Researcher: A tyrosine on a helix is the most distinctive residue of this site, with a phenylalanine, a second tyrosine and several leucines around it. The target is a putative Cir/Yir/Bir variant antigen protein from Plasmodium berghei, possibly one domain of it. The binder is a nanobody. The sequences, numbered sequentially along each chain, are:

Target: MDINISHMSKFYKLLKLLCDMDTSYNNENSSQALEHAKAFADEYQKLLNDDNNIDNSSYNKVLLVLSNYYNNFEKGRSYNGTSINLSP
Starting nanobody: QVQLVESGGGLVQPGGSLRLSCAASGFTISNYYMSWVRQAPGEGFEWVSSISRRGRTGDGDSAKGRFTTSRDDAKNTLYLQMSNLQPEDTGVYYCATMLTDARGLLHLSWGQGTQVTVSS

Here is the predicted structure of the unmutated complex.
């Protein structure tokens, strides 16, 4: 099995954050939606930076699916689009 | 300004080889997880391969044994060496990453893609 219980817990957490972002948005609570989006970013970056899983095909496919869901949610909120700003 | 520019696509015969390049500007690619994805006409995106910040690579099912992802940190450029190409590999190939903006939010960044066509 390419995915273990620890992976499933982390992926579930990210999915829950996406759902919480959607719920907060639908409730017109933009500060809470933003808080969930920041939490998603933090947790997602931890999974991306976990070198021990780079060669796990299922792990990387799930990351791509999650990034696509996040991107579609972000586009729905940022109708006019926004460029990513890099820090020095 | 963050920019990713893919190049190196073209028309090849089945069994042929291509090397794709992804030139990055506005950020240092060695600080980020980078991916190659592709899209065939009328289909969704397929994960091809990824490279970690430390330079370790992972390959999707379609890429295993045929494609090699590498990075030249001095040129800030990601590569995809493709061999034994088949018609099913036809599509637009993108390099992609997730960047964090000043607010701490993720943004998916892609290039415009490079067309790979495998046809006799």
């Amino acid at each position: 099995m390419d995915i273990n219980i620890s992976h499933m817990s982390k992926f579930y957490k990210l999915l829950k954050l996406l759902c919480d972002m959607d719920t907060s948005y639908n409730n017109e609570n933009s500060s809470q939606a933003l808080e969930h989006a920041k939490a998603f970013a933090d947790e997602y970056q931890k999974l991306l930076n976990d070198d021990n899983n780079i060669d796990n095909s299922s792990y990387n496919k799930v990351l791509l699916v999650l990034s696509n869901y996040y991107n579609n949610f972000e586009k729905g909120r940022s109708y006019n689009g926004t460029s990513i700003n890099l820090s020095p | 300004q963050v920019q990713l520019v893919e190049s190196g696509g073209g028309l090849v015969q089945p069994g042929g080889s291509l090397r794709l390049s992804c030139a990055a500007s506005g950020f240092t690619i060695s600080n980020y997880y980078m991916s190659w994805v592709r899209q065939a006409p009328g289909e969704g995106f397929e994960w091809v391969s990824s490279i970690s910040r430390r330079g370790r690579t992972g390959d999707g099912d379609s890429a295993k044994g045929r494609f090699t992802t590498s990075r030249d940190d001095a040129k800030n450029t990601l590569y995809l060496q493709m061999s034994n190409l088949q018609p099913e590999d036809t599509g637009v190939y993108y390099c992609a990453t997730m960047l964090t903006d000043a607010r701490g939010l993720l943004h998916l960044s892609w290039g415009q893609g490079t067309q790979v066509t495998v046809s006799s």

Modeller: That tyrosine is the target's Y44. In the starting pose, the binder's CDR3 residue L106 sits among F40, A41, Y44 and Y70, while M98 touches Y44, L48 and S67. CDR2 lies over a more polar edge around D51, I54 and D55. Everything said here about structure or binding is a computed inference, not a laboratory observation.

Researcher: Round one makes two substitutions, Y33->I in CDR1 and G58->T in CDR2. What were the old residues doing?

Modeller: Y33 touches the target's L48 and I54 and hydrogen-bonds to N60; G58 only grazes I54 and D55. Together the substitutions are predicted to impair binding severely, so the starting design stays the best design so far. No reliable pose emerges, leaving no new contacts to read. Isoleucine cannot replace tyrosine's hydrogen bond, which may matter, but the pair doesn't show which substitution does the harm.

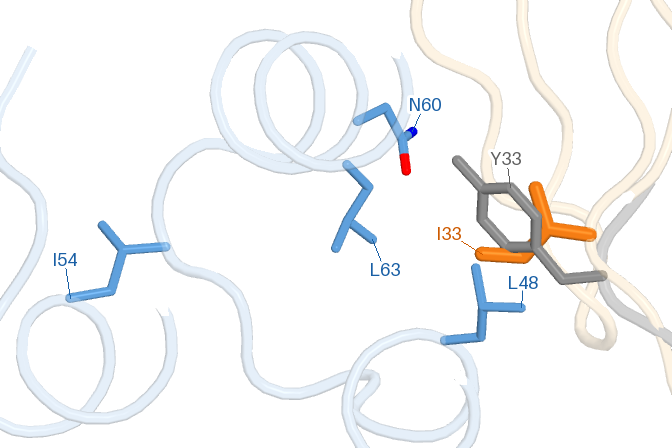
Y33->I in close-up: old side chain gray, new one orange, and target residues L48, I54, N60 and L63 blue. These views use one predicted model apiece and draw its polar contacts as dashes; the text goes by what most predictions agree on, which may be fewer bonds.

Researcher: Next come G26->P in CDR1, plus S52->F and D59->E in CDR2.

Modeller: G26 has no steady target contact. S52 hydrogen-bonds to D51 and touches I54, and D59 lies lightly against S57. Predicted affinity is far lower, and the starting design is kept. Again the model finds no trustworthy pose. Phenylalanine is much bulkier than serine and cannot hydrogen-bond through its side chain, a plausible problem, though three changes at once leave the cause open.

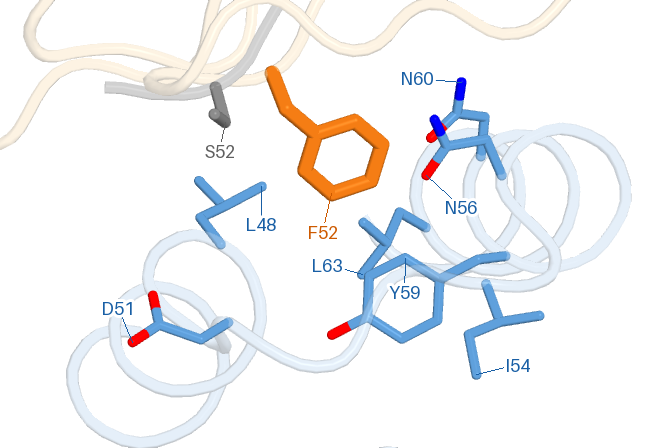
S52->F beside target residues L48, D51, I54, N56, Y59, N60 and L63.

Researcher: Y33->H, by itself?

Modeller: The tyrosine being replaced contacts L48 and I54 and hydrogen-bonds to N60. This substitution is predicted to improve binding, and it becomes the best design so far. The pose shifts: H33 still touches L48, and its side chain now hydrogen-bonds to that residue's backbone. Elsewhere L105 gains I84, while R53 loses its hydrogen bond to N49. Histidine is smaller than tyrosine yet still polar, which may suit this spot.

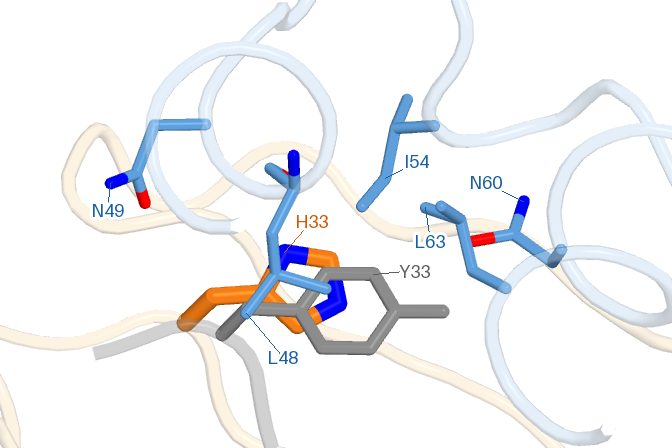
Y33->H beside target residues L48, N49, I54, N60 and L63.

Researcher: Now S52->G in CDR2, on top of H33.

Modeller: S52 holds D51 by a hydrogen bond and touches I54. Predicted affinity is lower, so the H33 design stands. G52 merely brushes D51 and I54, and L105 loses its contact with I84. The likely reason is simple: glycine has no side chain with which to make serine's hydrogen bond.

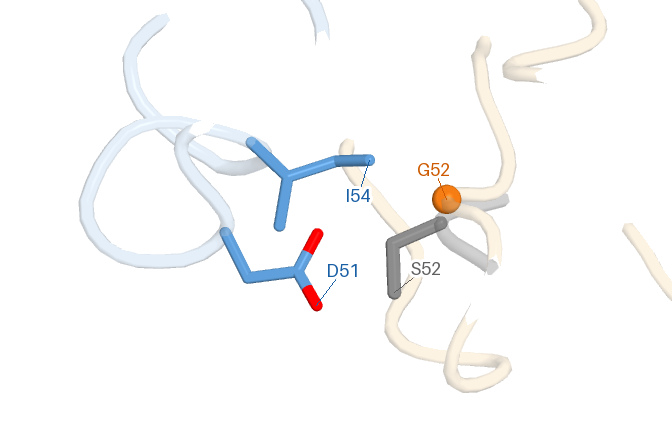
S52->G beside target residues D51 and I54.

Researcher: G58->V, also in CDR2 and this time alone?

Modeller: G58 sits lightly against I54 and D55. The substitution is predicted to impair binding severely; the best design so far is unchanged. No dependable pose remains. Since only this residue changes, the loss belongs to it, and the added bulk of valine is the likeliest culprit.

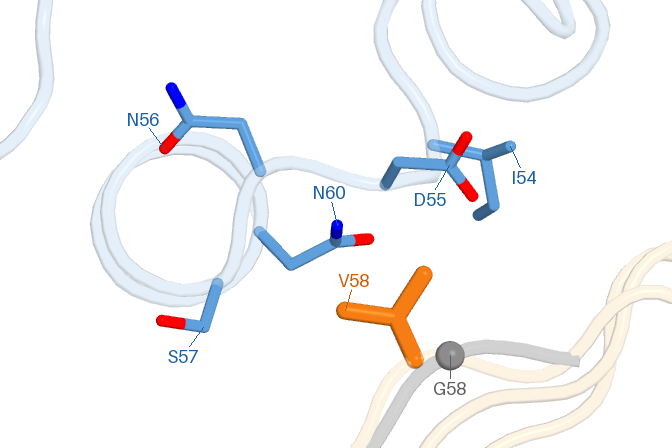
G58->V beside target residues I54, D55, N56, S57 and N60.

Researcher: The following round combines R56->L in CDR2 with M98->F and L99->F in CDR3.

Modeller: R56 contacts D51 and I54, and its side chain hydrogen-bonds to the backbone of D51. M98 touches Y44, L48 and S67, with its own backbone hydrogen-bonded to Q45. L99 only skims Q45. Predicted affinity is higher, and all three substitutions are carried forward. L56 keeps D51 alone, while F98 and F99 retain the contacts of their predecessors; S52 loses its hydrogen bond to D51. An aromatic ring at 98 could suit the neighbourhood of Y44, but the contact list doesn't explain the gain, nor can it be assigned to one substitution.

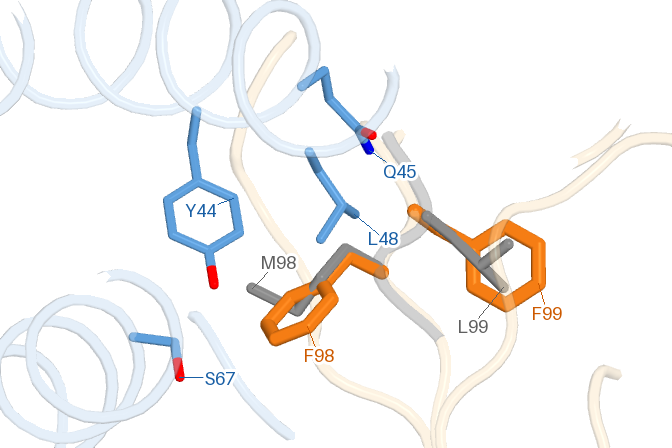
M98->F and L99->F beside target residues Y44, Q45, L48 and S67.

Researcher: Further along CDR3, H107->R and L108->S go in together.

Modeller: Both old residues rest only lightly on L86. The pair is predicted to improve binding and joins the best design so far. R107 reaches P88, and S108 forms a backbone-to-backbone hydrogen bond with L86; T100 loses its hydrogen bond to Q45. That new backbone bond may help, though the round doesn't separate the two substitutions.

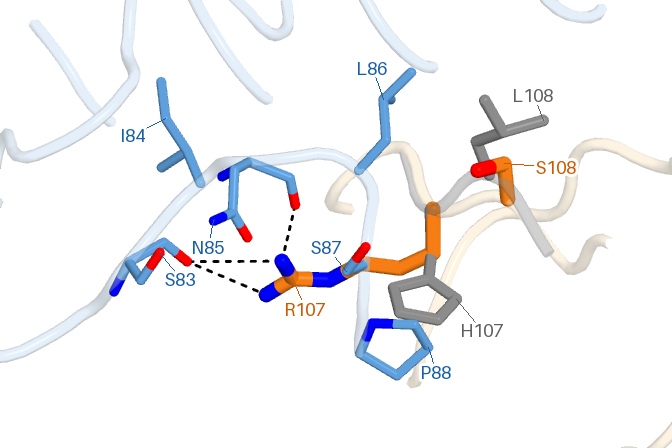
H107->R and L108->S beside target residues S83, I84, N85, L86, S87 and P88.

Researcher: Back to position 58, with G58->R. There are acidic residues nearby, so could a positive charge pay off?

Modeller: The glycine still makes only faint contact with I54 and D55. Predicted affinity is far lower, and the substitution is dropped. R58 does gain contacts, with N53 and I54, but S52 loses I54 and the backbone of D59 loses its hydrogen bond to D55. As valine failed here too, size looks a better explanation than charge.

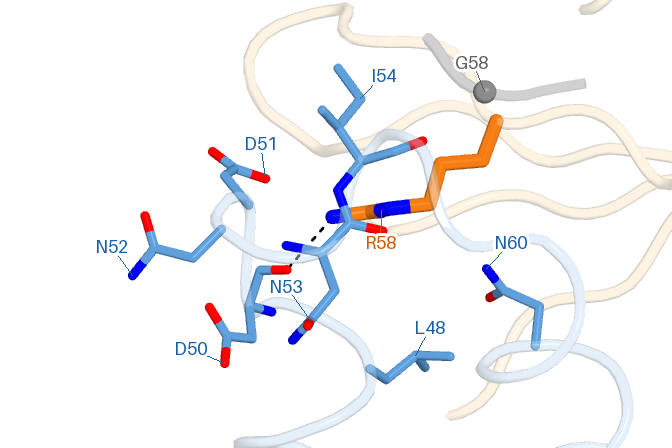
G58->R beside target residues L48, D50, D51, N52, N53, I54 and N60.

Researcher: What about two phenylalanines, H33->F and S52->F?

Modeller: H33 touches L48 and hydrogen-bonds to its backbone, and S52 touches I54. The pair is predicted to impair binding severely, so histidine and serine stay. The model offers no pose worth interpreting. Both substitutions remove polar side chains, a possible cause, but their effects can't be separated.

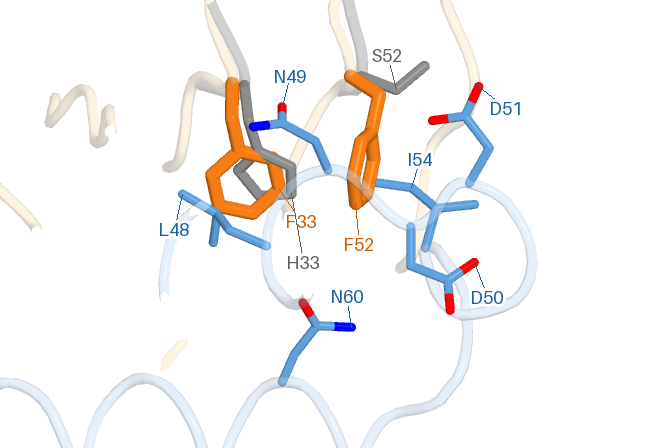
H33->F and S52->F, laid onto the earlier design's pose, beside target residues L48, N49, D50, D51, I54 and N60.

Researcher: L106->I keeps the CDR3 residue greasy and the same size.

Modeller: L106 lies against F40, A41, Y44, Q45 and L86. Predicted affinity is nonetheless lower, and leucine is retained. I106 keeps every one of those contacts and adds Y70, while T100 regains its hydrogen bond to Q45. The contacts therefore don't account for the loss; isoleucine's different branching may fit less well.

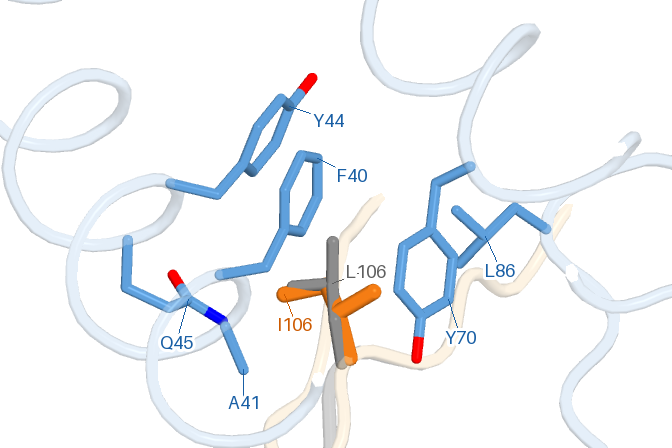
L106->I beside target residues F40, A41, Y44, Q45, Y70 and L86.

Researcher: L56->R would restore the original arginine in CDR2.

Modeller: L56 touches D51. Predicted affinity is about the same, so leucine remains by default. R56 touches D51 too and hydrogen-bonds to its backbone, and S52 recovers its own hydrogen bond to D51. Those extra polar contacts bring no predicted benefit, perhaps because this edge is exposed to water.

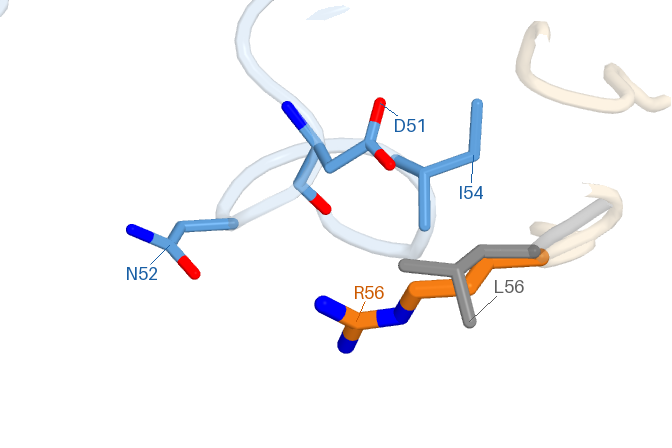
L56->R beside target residues D51, N52 and I54.

Researcher: And I51->L, nearby in CDR2?

Modeller: I51 only grazes I54. The substitution is predicted to leave binding essentially unchanged, and the best design so far stays as it is. L51 makes the same faint contact, as might be expected from two greasy side chains of equal size.

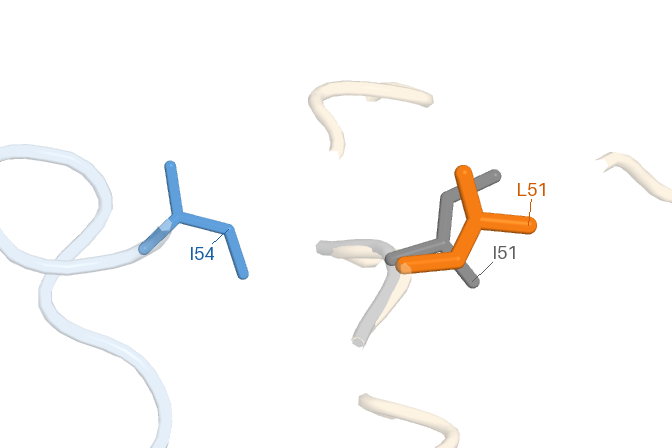
I51->L beside target residue I54.

Researcher: I51->R is a harsher test of the same position.

Modeller: The starting point is the same slight touch on I54. Again there is no meaningful predicted change, and isoleucine is kept. R51 also just grazes I54, although S52 loses its contact there. With so little contact at stake, the position probably matters little to binding.

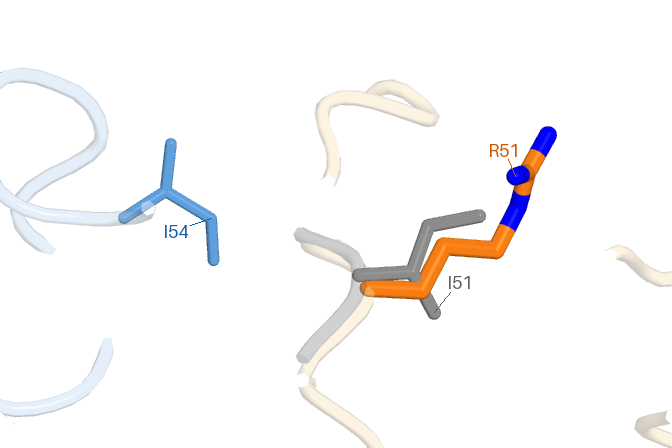
I51->R beside target residue I54.

Researcher: R107->S tests the CDR3 arginine on its own.

Modeller: R107 contacts P88. Predicted affinity hardly moves, so the arginine stays without being shown to be necessary. S107 lightly meets L86 instead, F98 loses L48, and L106 loses Q45. The arginine's reach to P88 seems to be worth little.

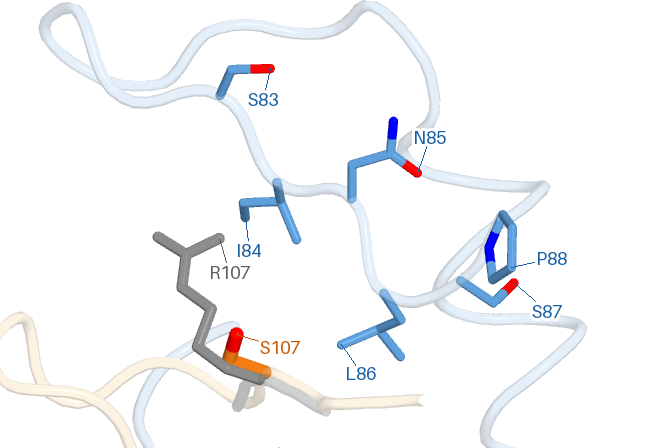
R107->S beside target residues S83, I84, N85, L86, S87 and P88.

Researcher: Position 106 again, now with L106->F.

Modeller: The leucine touches F40, A41, Y44, Q45 and L86. Phenylalanine is predicted to improve binding and enters the best design so far. F106 contacts F40, A41, Y44, S67 and Y70, giving up Q45 and L86. A larger, aromatic side chain probably suits a pocket lined by three aromatic residues.

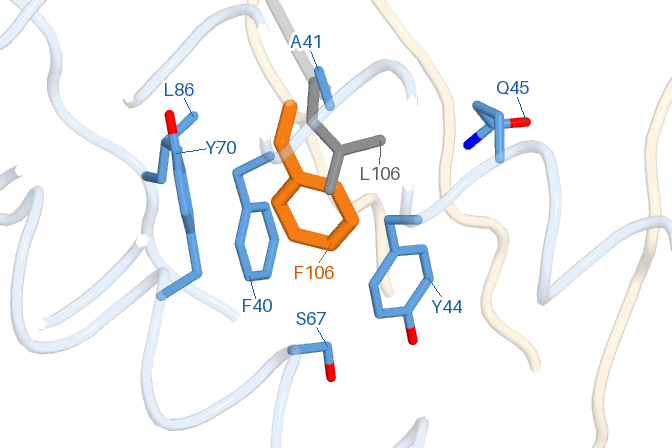
L106->F beside target residues F40, A41, Y44, Q45, S67, Y70 and L86.

Researcher: F98->P, elsewhere in CDR3?

Modeller: F98 touches Y44, L48 and S67, and its backbone hydrogen-bonds to Q45. Predicted affinity is lower, so phenylalanine stays. P98 keeps Y44, L48 and the backbone hydrogen bond but loses S67. Proline is smaller and has no aromatic ring, so it probably fills this space less well.

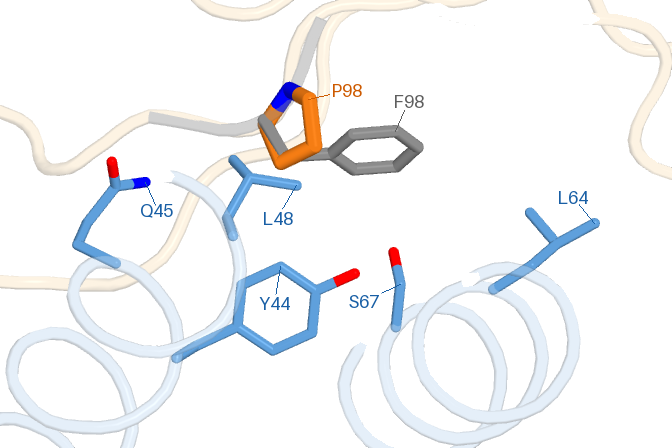
F98->P beside target residues Y44, Q45, L48, L64 and S67.

Researcher: L56->V trims the CDR2 side chain.

Modeller: L56 rests on D51. The prediction shows no real difference, and leucine is kept. V56 touches I54 instead; H33 and S50 also gain I54, and S52 hydrogen-bonds to D51. These rearrangements appear to balance out.

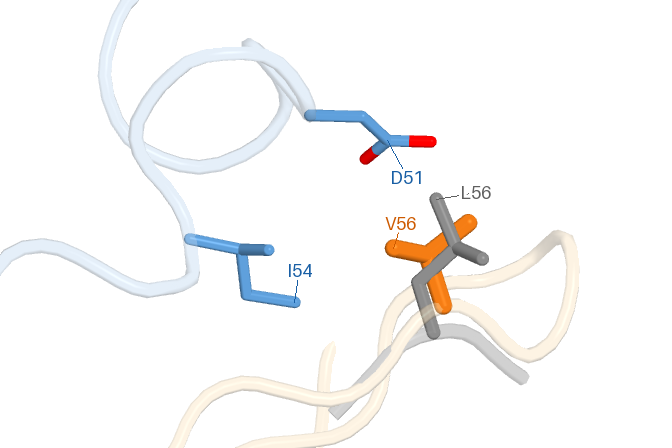
L56->V beside target residues D51 and I54.

Researcher: Then a triple: L56->E in CDR2, with G104->Y and R107->Y in CDR3.

Modeller: L56 touches D51, G104 lightly meets K38 and A41, and R107 now contacts L86. Together the substitutions are predicted to impair binding severely, and none is kept. No reliable pose survives. Glutamate near D51 would put like charges together, but two added tyrosines could equally be to blame.

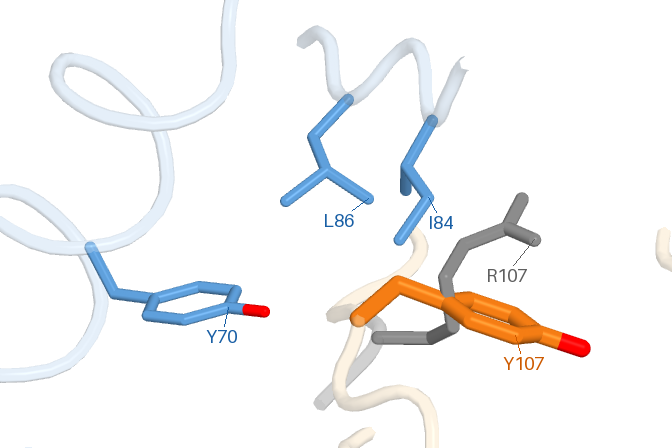
R107->Y beside target residues Y70, I84 and L86.

Researcher: Which design comes out on top?

Modeller: The one carrying Y33->H, R56->L, M98->F, L99->F, L106->F, H107->R and L108->S. Its predicted affinity is far higher than the starting design's.

Best design overall: QVQLVESGGGLVQPGGSLRLSCAASGFTISNYHMSWVRQAPGEGFEWVSSISRRGLTGDGDSAKGRFTTSRDDAKNTLYLQMSNLQPEDTGVYYCATFFTDARGLFRSSWGQGTQVTVSS

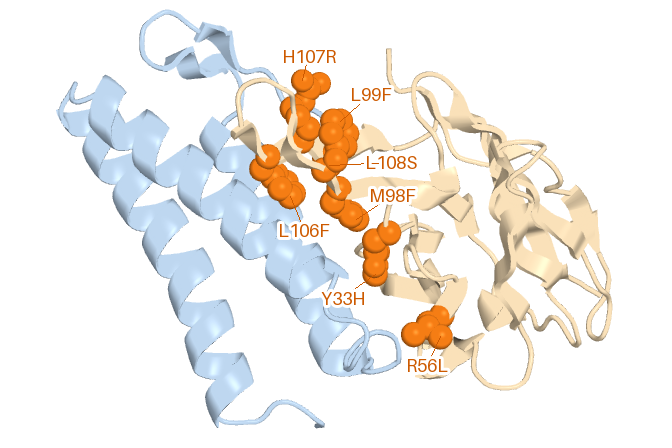
The whole complex, target pale blue and binder pale orange, with the side chains that differ from the start as orange spheres.

Researcher: So what does this target want from a binder?

Modeller: Above all, the predictions favor a greasy, aromatic CDR3. Position 106 wants phenylalanine among F40, A41, Y44, S67 and Y70; leucine is weaker there, and isoleucine weaker still. Position 98 favors phenylalanine over proline against Y44, L48 and S67, though its advantage over methionine was never isolated. L105 covers L34, A37 and I84, but remains untested.

Researcher: And around CDR1 and CDR2?

Modeller: Position 33 favors a small polar ring, histidine, over tyrosine; isoleucine and phenylalanine appear only in failed combinations. Position 52 favors serine over glycine, and phenylalanine there fails in two combinations. Keep glycine at 58: valine and arginine each fail alone, and threonine fails in a pair.

Researcher: Where is there freedom?

Modeller: Position 51 accepts isoleucine, leucine or arginine, and 56 accepts leucine, arginine or valine. Position 107 tolerates arginine or serine. Serine at 108 arrived in a favorable pair, so its own value is uncertain. Near D51 and D55, added negative charge is a reasonable thing to avoid, though glutamate at 56 was never tried alone. K64's salt bridge with D55 looks worth keeping, but it too is untested.